# Side chain by side chain: a minibinder against an archaeal protein

The target is a proteasome assembly chaperone family protein from Archaea.

Target sequence: MSQTELKLDKEPGVENPLFIEGLAGIGHIGRNCVSYLADNLEAEKIGEIHSHHFPPYTIVDDGKKVEMIKNNIYQLQRDEGRDIILLEGNAQASNPEGHYDIAEVILDFIEDLEADEILTIGGYGTGDVVEEPDVFGAVTDEDQREIYEEFLEFDHEVGQIVGVSGLLVSMGRERGIKGVCILGETPGFLLSDPKSTEAVLQTLEKILEVDLDYSDLDEKVQESQEVLKKLQNLKQSQSPDQDSQGGSDLGYIG

Starting minibinder: HLTPKEVQEKKEKLAKLYLASGKLKAQIKEDKGDKEITPQQIEETQQNLINQKMKVINELIASAQ

Modelled complex:
């Protein structure tokens, strides 16, 4: 009994596609990247994923219409470069069993398409204010590292990737499908991180050899930079005393 | 074992994380139902911030021993 359903409204027209996934997560980076990519490249929506493992709420849109929580599937048929399948959504499972169930359904679909490679997009929360976000990579195979080393930073301390983004790549390898996790560096305390989203999109632009229009994102990036500037100004206001007076202040902790 | 400079850097990071907690609370309170930001996304962000604070606190505690 499957509590997760992948429902196609249209037969896929892609052949041996690259599969790109971006779901809700740290900084909302994964979902925002793939949604932006789908919109900018005018990808065609071909299906949805519904799951009893998603959180039990309903979306009410601007037109006051109700809509189920879902993940969306798009296709992009290209004259040059690989065909692409995009998966994005603002929901993941609310329990561990659900993550695996959803990943298995997606991987079955990937196999049916004879997809060549899986790319997953997410964020990595470092706890630091970052002026120029790095875009980190983690791969299934050394071949993939050699391919992506010119685009992604591999000198990082990521130890685990939570959710379907990590599972698709690791479980996909068990099925013989190679992949890479792409992670935008982020402080990890922003509900949405448009600057890291832009850094990842710029990297994807190079990987996919496409041109993206960043005009809609620029305003959000400017707002995010003001938040980061305010956090940096906190550092200035906390200048330590030049001469310790022996109090039990900040020095007592260490 | 942390140097005095490293201890100061971690204290400054911890202060920024507490400021971020207040800003996150304010952002959640003033968010007027942005459909792109779900309750699940809010919970994940809050948990990540807690984890980052605990990491720094534990590093400072270990340095004091």
């Amino acid at each position: 009994m499957s509590q997760t359903e992948l429902k196609l409204d249209k037969e896929p027209g892609v052949e041996n596609p690259l599969f790109i996934e971006g779901l809700a997560g740290i900084g909302h980076i994964g979902r925002n990247c793939v949604s932006y990519l789908a919109d900018n490249l005018e990808a065609e929506k071909i299906g949805e994923i519904h799951s009893h493992h998603f959180p039990p709420y309903t979306i009410v849109d601007d037109g006051k219409k109700v809509e189920m929580i879902k993940n969306n599937i798009y296709q992009l048929q290209r004259d040059e470069g690989r065909d692409i399948i995009l998966l994005e959504g603002n929901a993941q499972a609310s329990n561990p069993e659900g993550h695996y169930d959803i990943a298995e359904v997606i991987l079955d679909f990937i196999e049916d398409l004879e997809a060549d490679e899986i790319l997953t997009i997410g964020g990595y929360g470092t706890g630091d204010v970052v002026e120029e976000p790095d875009v980190f990579g983690a791969v299934t195979d050394e071949d993939q590292r050699e391919i992506y080393e010119e685009f992604l930073e591999f000198d990082h301390e990521v130890g685990q990737i939570v959710g379907v983004s990590g599972l698709l790549v690791s479980m996909g390898r068990e099925r013989g499908i190679k992949g890479v996790c792409i992670l935008g560096e982020t402080p990890g305390f922003l509900l949405s991180d448009p600057k890291s989203t832009e850094a990842v999109l710029q990297t994807l632009e190079k990987i996919l050899e496409v041109d993206l229009d960043y005009s809609d994102l620029d305003e959000k990036v400017q707002e995010s930079q003001e938040v980061l500037k305010k956090l940096q100004n906190l550092k200035q206001s906390q200048s330590p005393d030049q001469d310790s007076q022996g109090g039990s202040d900040l020095g007592y902790i260490g | 074992h942390l140097t005095p400079k490293e201890v100061q850097e971690k204290k400054e990071k911890l202060a920024k994380l507490y400021l971020a907690s207040g800003k996150l609370k304010a952002q959640i309170k003033e968010d007027k139902g942005d459909k792109e930001i779900t309750p699940q996304q809010i919970e994940e962000t809050q948990q990540n911030l807690i984890n980052q604070k605990m990491k720094v606190i534990n590093e400072l505690i270990a340095s004091a021993q």

All structures and effects on binding described here are computed, not measured in the lab.

## The two helices and the loop between them

Bearing the T45L substitution, the binder is predicted to bind less strongly than the starting design. Its Thr45, in the second helix, rests against the target's Phe189 and Leu191, while the leucine mutant cannot be placed reliably on the target. Leucine might seem to suit such oily neighbours, but it may be too long for the space. Threonine stays.

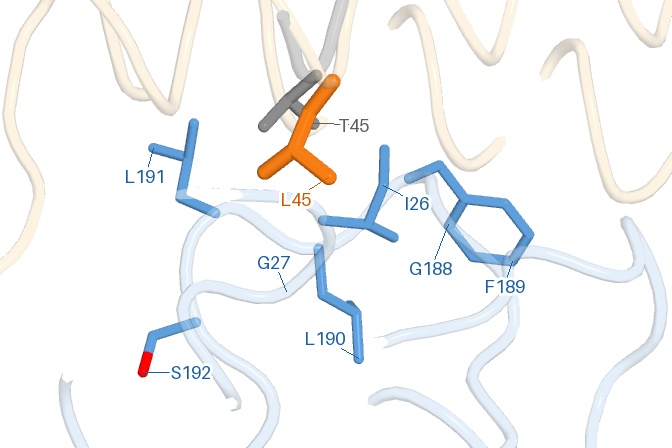
T45L laid onto the earlier pose near target Phe189 and Leu191, with the old side chain gray, the new one orange and the target's residues blue. Only one of the repeated predictions is pictured each time, with dashes for its possible hydrogen bonds; some don't hold up in repeat predictions, and the text doesn't count them.

Following K11Y, the target is expected to be bound less well than by the starting design. The binder's Lys11, in the first helix, has no lasting contact with the target, and the tyrosine mutant has no dependable binding position. The contacts do not explain the loss, and the edit is dropped.

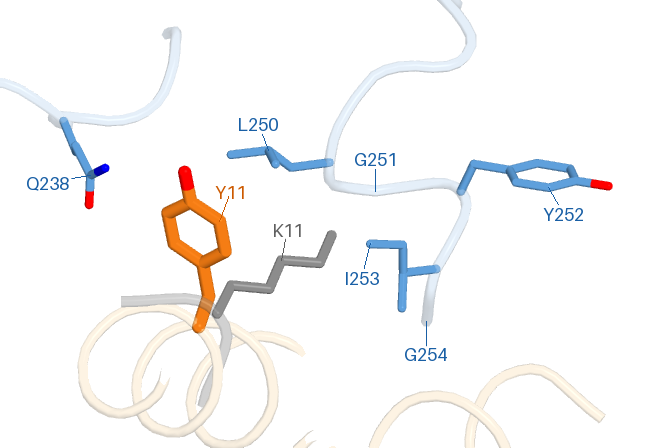
K11Y laid onto the earlier pose, with target Gln238 and Tyr252.

With E36D introduced, predicted affinity rises. Glu36, in the binder's loop, forms a salt bridge with the target's Arg31, and aspartate preserves it. Being a carbon shorter, aspartate may hold the same charge pair with less flexibility to give up. This mutant becomes the best design so far.

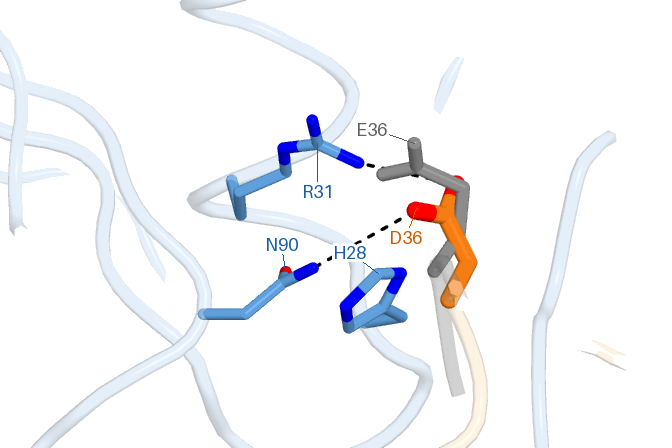
E36D beside target His28, Arg31 and Asn90.

## Along the first helix and into the loop

Compared with the best design so far, L19M produces about the same predicted binding. In this design the binder's Leu19 has no consistent partner, whereas methionine reaches Lys235 on a target helix. That extra touch appears to add little, so leucine remains.

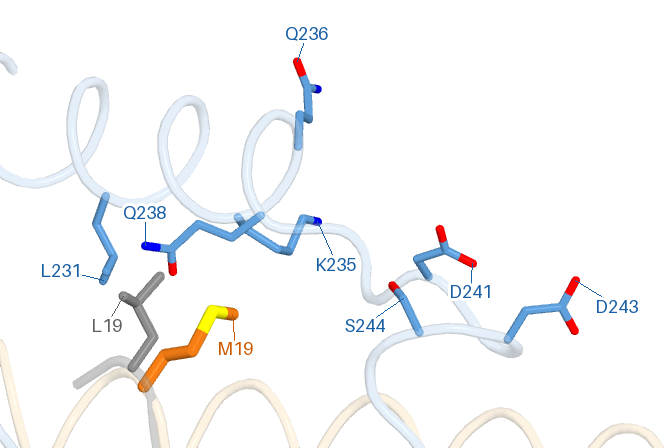
L19M near target Leu231 and Lys235.

The computed effect of L17F is strongly unfavorable. The binder's Leu17 lies against Gly127 in a target loop, and with phenylalanine no convincing complex emerges. Packing against glycine means packing against backbone, which may leave little room for a rigid ring. The edit is set aside.

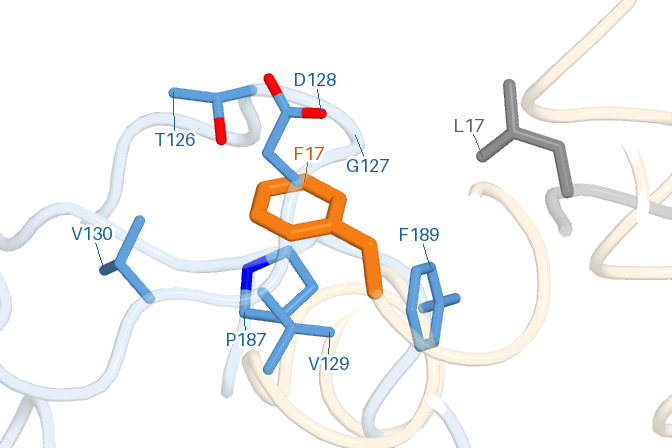
L17F laid onto the earlier pose, near target Gly127 and Phe189.

For the L24F mutant, modelled affinity declines sharply. The binder's Leu24 meets the target's Leu191, but the phenylalanine version finds no trustworthy fit. Both side chains are hydrophobic, so size or shape is the likelier problem. Leucine is kept.

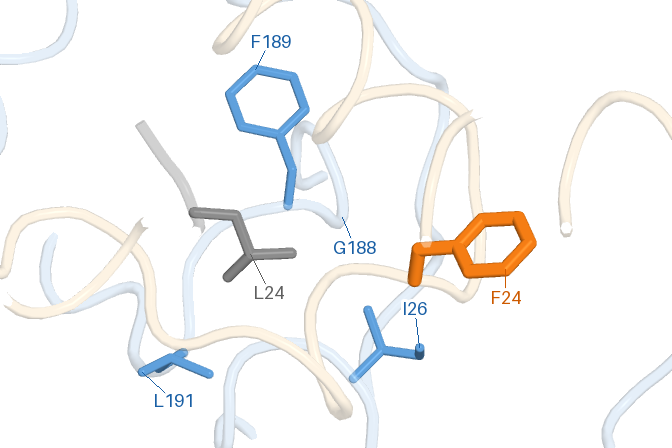
L24F laid onto the earlier pose, near target Phe189 and Leu191.

Carrying D31S, the binder is predicted to bind far more strongly. Its Asp31 only grazes the target's Leu191, as does the serine, while over in the second helix the binder's Gln52 gains a hydrogen bond to the backbone of target Pro187. Removing a charge beside a hydrophobic residue may help, though the local contacts hardly explain so large a gain. D31S joins E36D in the best design so far.

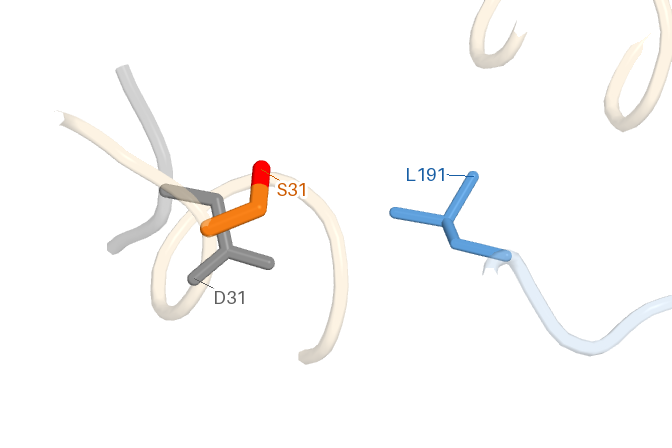
D31S next to target Leu191.

After L17P, the target is expected to be bound much less well. Where the binder's Leu17 sits against target Gly127, the proline mutant gives no reliable arrangement to inspect. Proline lacks the backbone NH that a helix needs for hydrogen bonding, so it may distort the first helix. Leucine stays.

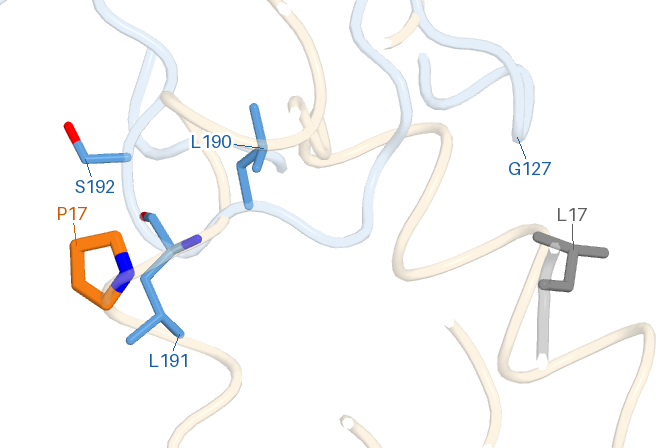
L17P laid onto the earlier pose, with target Gly127, Leu190 and Leu191.

With K35P in place, computed affinity holds about steady. Lys35, in the binder's loop, skims the target's Asp61 and Asn90, and proline makes similarly faint contact with Ile59 and Asn90. A lightly engaged loop position plausibly tolerates proline more easily than a helix does. The edit is not carried forward.

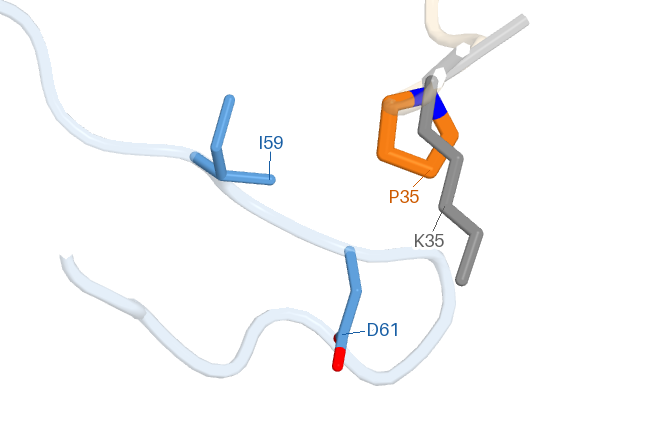
K35P near target Ile59 and Asp61.

Set against the best design so far, K23F produces tighter predicted binding. Lys23, in the binder's first helix, only brushes the target's Leu231 and Lys235. Phenylalanine settles against Phe189 and Leu190 in a target loop and Val227 and Leu228 in a target helix, and the binder's Lys35 now leans on target Ile59. The ring probably buries a hydrophobic patch that lysine leaves unused. K23F is kept.

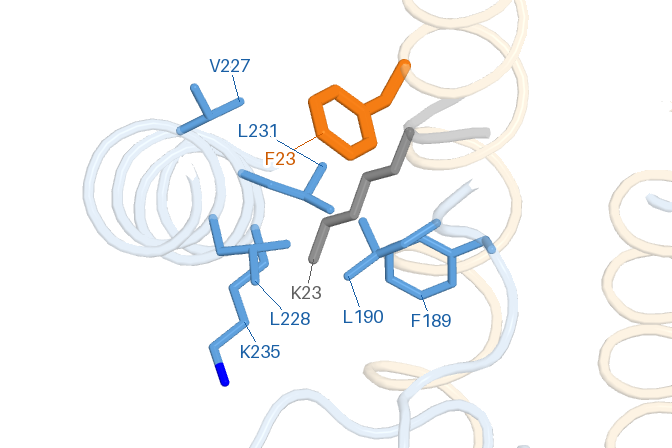
K23F among target Phe189, Leu190, Val227 and Leu228.

## Around the target loops bearing Ile26 and Leu191

The effect of E44I on modelled binding is favorable. Glu44, in the binder's second helix, lies against the target's Gly25 and Ile26, and isoleucine covers the same residues, although the binder's Gln52 loses its packing against target Gly127. A hydrophobic side chain likely suits this nonpolar spot better than a carboxylate, which is costly to pull out of water. The best design so far now carries E36D, D31S, K23F and E44I.

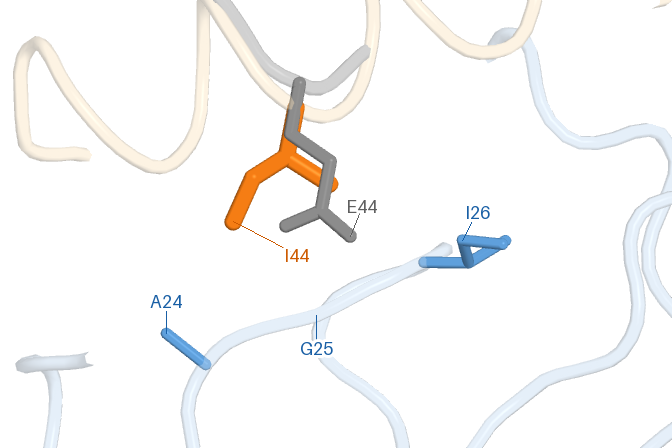
E44I against target Gly25 and Ile26.

For the Q41Y mutant, predicted affinity declines. Gln41, in the binder's second helix, hydrogen bonds to the backbone of target Gly25 and Leu191, and both touches and hydrogen bonds to His28. Tyrosine presses against all of these and keeps the Leu191 bond, but its other hydrogen bonds go to the backbone of target Gly27 and His28.

Elsewhere, the binder's Gln52 regains target Gly127, but its Asp36 loses a backbone hydrogen bond to target His28, and its Ile42 parts from target Leu191. The ring seems to make its own contacts at its neighbours' expense, and glutamine stays.

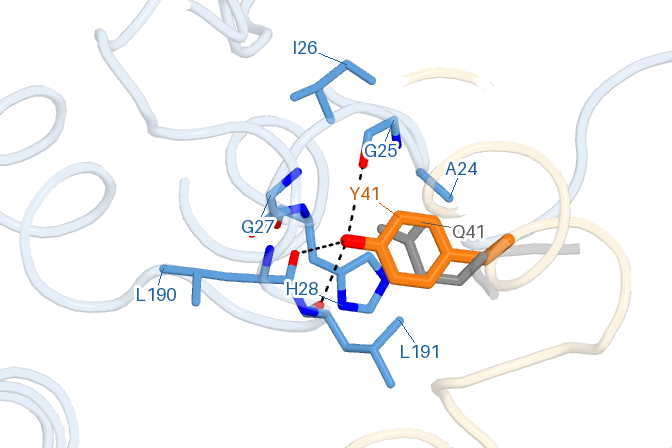
Q41Y among target Gly25, Gly27, His28 and Leu191.

Bearing Q27Y, the binder is expected to bind far less strongly. Gln27, in its first helix, lies against the target's Leu190 and Leu191 and hydrogen bonds to the backbone of Phe189 and Leu191. Tyrosine retains the packing without the hydrogen bonds, and the binder's Phe23 slips away from target Leu228. New contacts, from binder Ile28 to target Leu191 and from binder Thr38 to target Asn90, do not compensate. Glutamine, whose grip on the backbone probably matters, is retained.

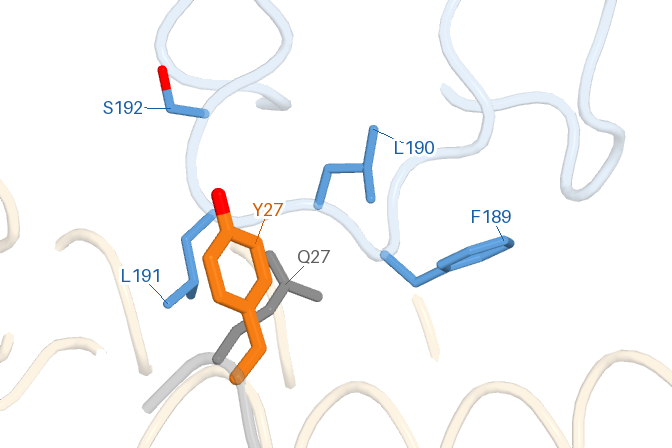
Q27Y beside target Phe189, Leu190 and Leu191.

Following I44S, the target is predicted to be held less well. The binder's Ile44 covers target Gly25 and Ile26, whereas serine makes no lasting contact, and the binder's Asn48 also loses touch with Ile26. Together with the glutamate result, this suggests that the position needs both reach and hydrophobicity. Isoleucine remains.

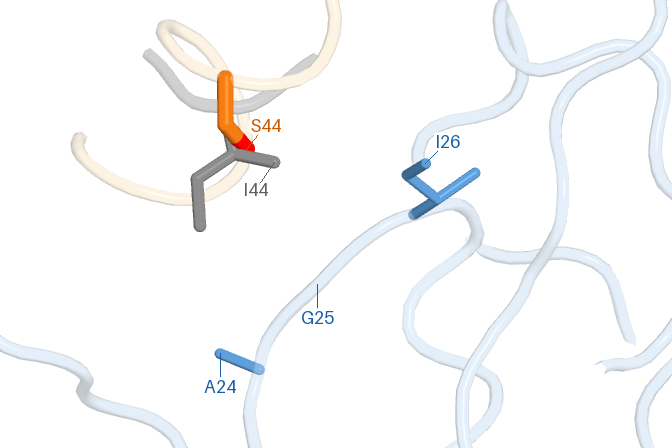
I44S near target Gly25 and Ile26.

With N48Q introduced, computed affinity is essentially unchanged. Asn48, in the binder's second helix, contacts the target's Ile26 and Gly188 and hydrogen bonds to the Gly188 backbone. Glutamine keeps the packing but not the bond, and the binder's Ile44 loses contact with Ile26. These losses appear to be tolerated, but with nothing gained, asparagine stays.

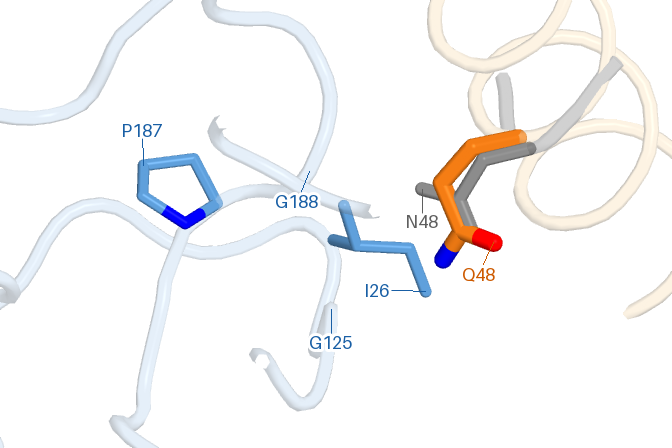
N48Q near target Ile26 and Gly188.

Compared with the best design so far, S31W produces much looser predicted binding. The binder's Ser31 lightly touches target Leu191, while tryptophan finds no steady partner. The binder's Phe23 also loses target Leu228, and its Asp36 loses a hydrogen bond to target Asn90. The bulky ring may shift the helix and adjoining loop. Since serine outperforms both aspartate and tryptophan, a small, uncharged residue seems to fit best, and it is kept.

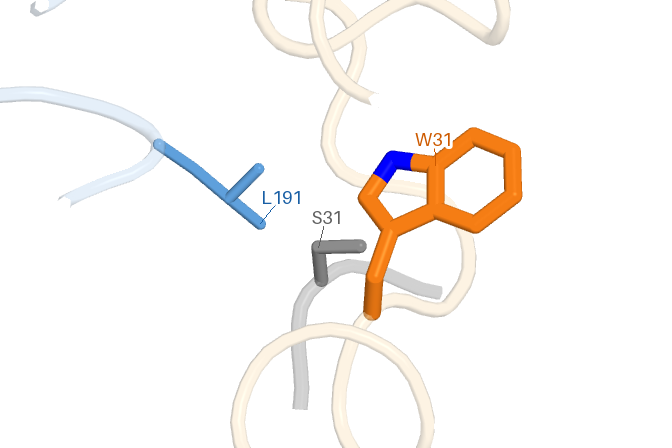
S31W near target Leu191.

## The interface as a whole

The best design overall carries D31S, E36D, K23F and E44I, and is predicted to bind far better than the starting design.

Final sequence: HLTPKEVQEKKEKLAKLYLASGFLKAQIKESKGDKDITPQQIEITQQNLINQKMKVINELIASAQ

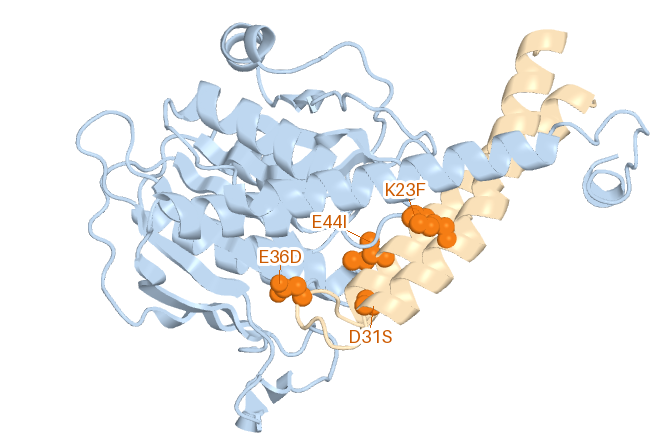
The final complex, with the target pale blue, the binder pale orange and the side chains that differ from the start as orange spheres.

The predictions favor a binder that fits closely around the target's hydrophobic Phe189, Leu190 and Leu191. The binder's Ala20, Leu24, Ile37, Ile42, Thr45 and Leu49 line this loop, and an aromatic ring at binder position 23 links it to the target helix bearing Val227, Leu228 and Leu231. Aliphatic side chains are favored at binder position 44, over target Gly25 and Ile26, and at position 17, against target Gly127.

Among the binder's polar residues, the predictions favor glutamines at 27 and 41 that hydrogen bond to the target's backbone, a short acid at 36 facing target Arg31, and a small neutral residue at 31. Binder positions 19, 35 and 48 each tolerate the one replacement tried.

They disfavor extra bulk at binder positions 17, 24, 27, 31, 41 and 45, proline at 17, serine at 44 and, for unclear reasons, tyrosine at 11. Of the aromatic edits tried, only the one at 23 improves predicted binding, apparently because an unoccupied hydrophobic patch lies within its reach.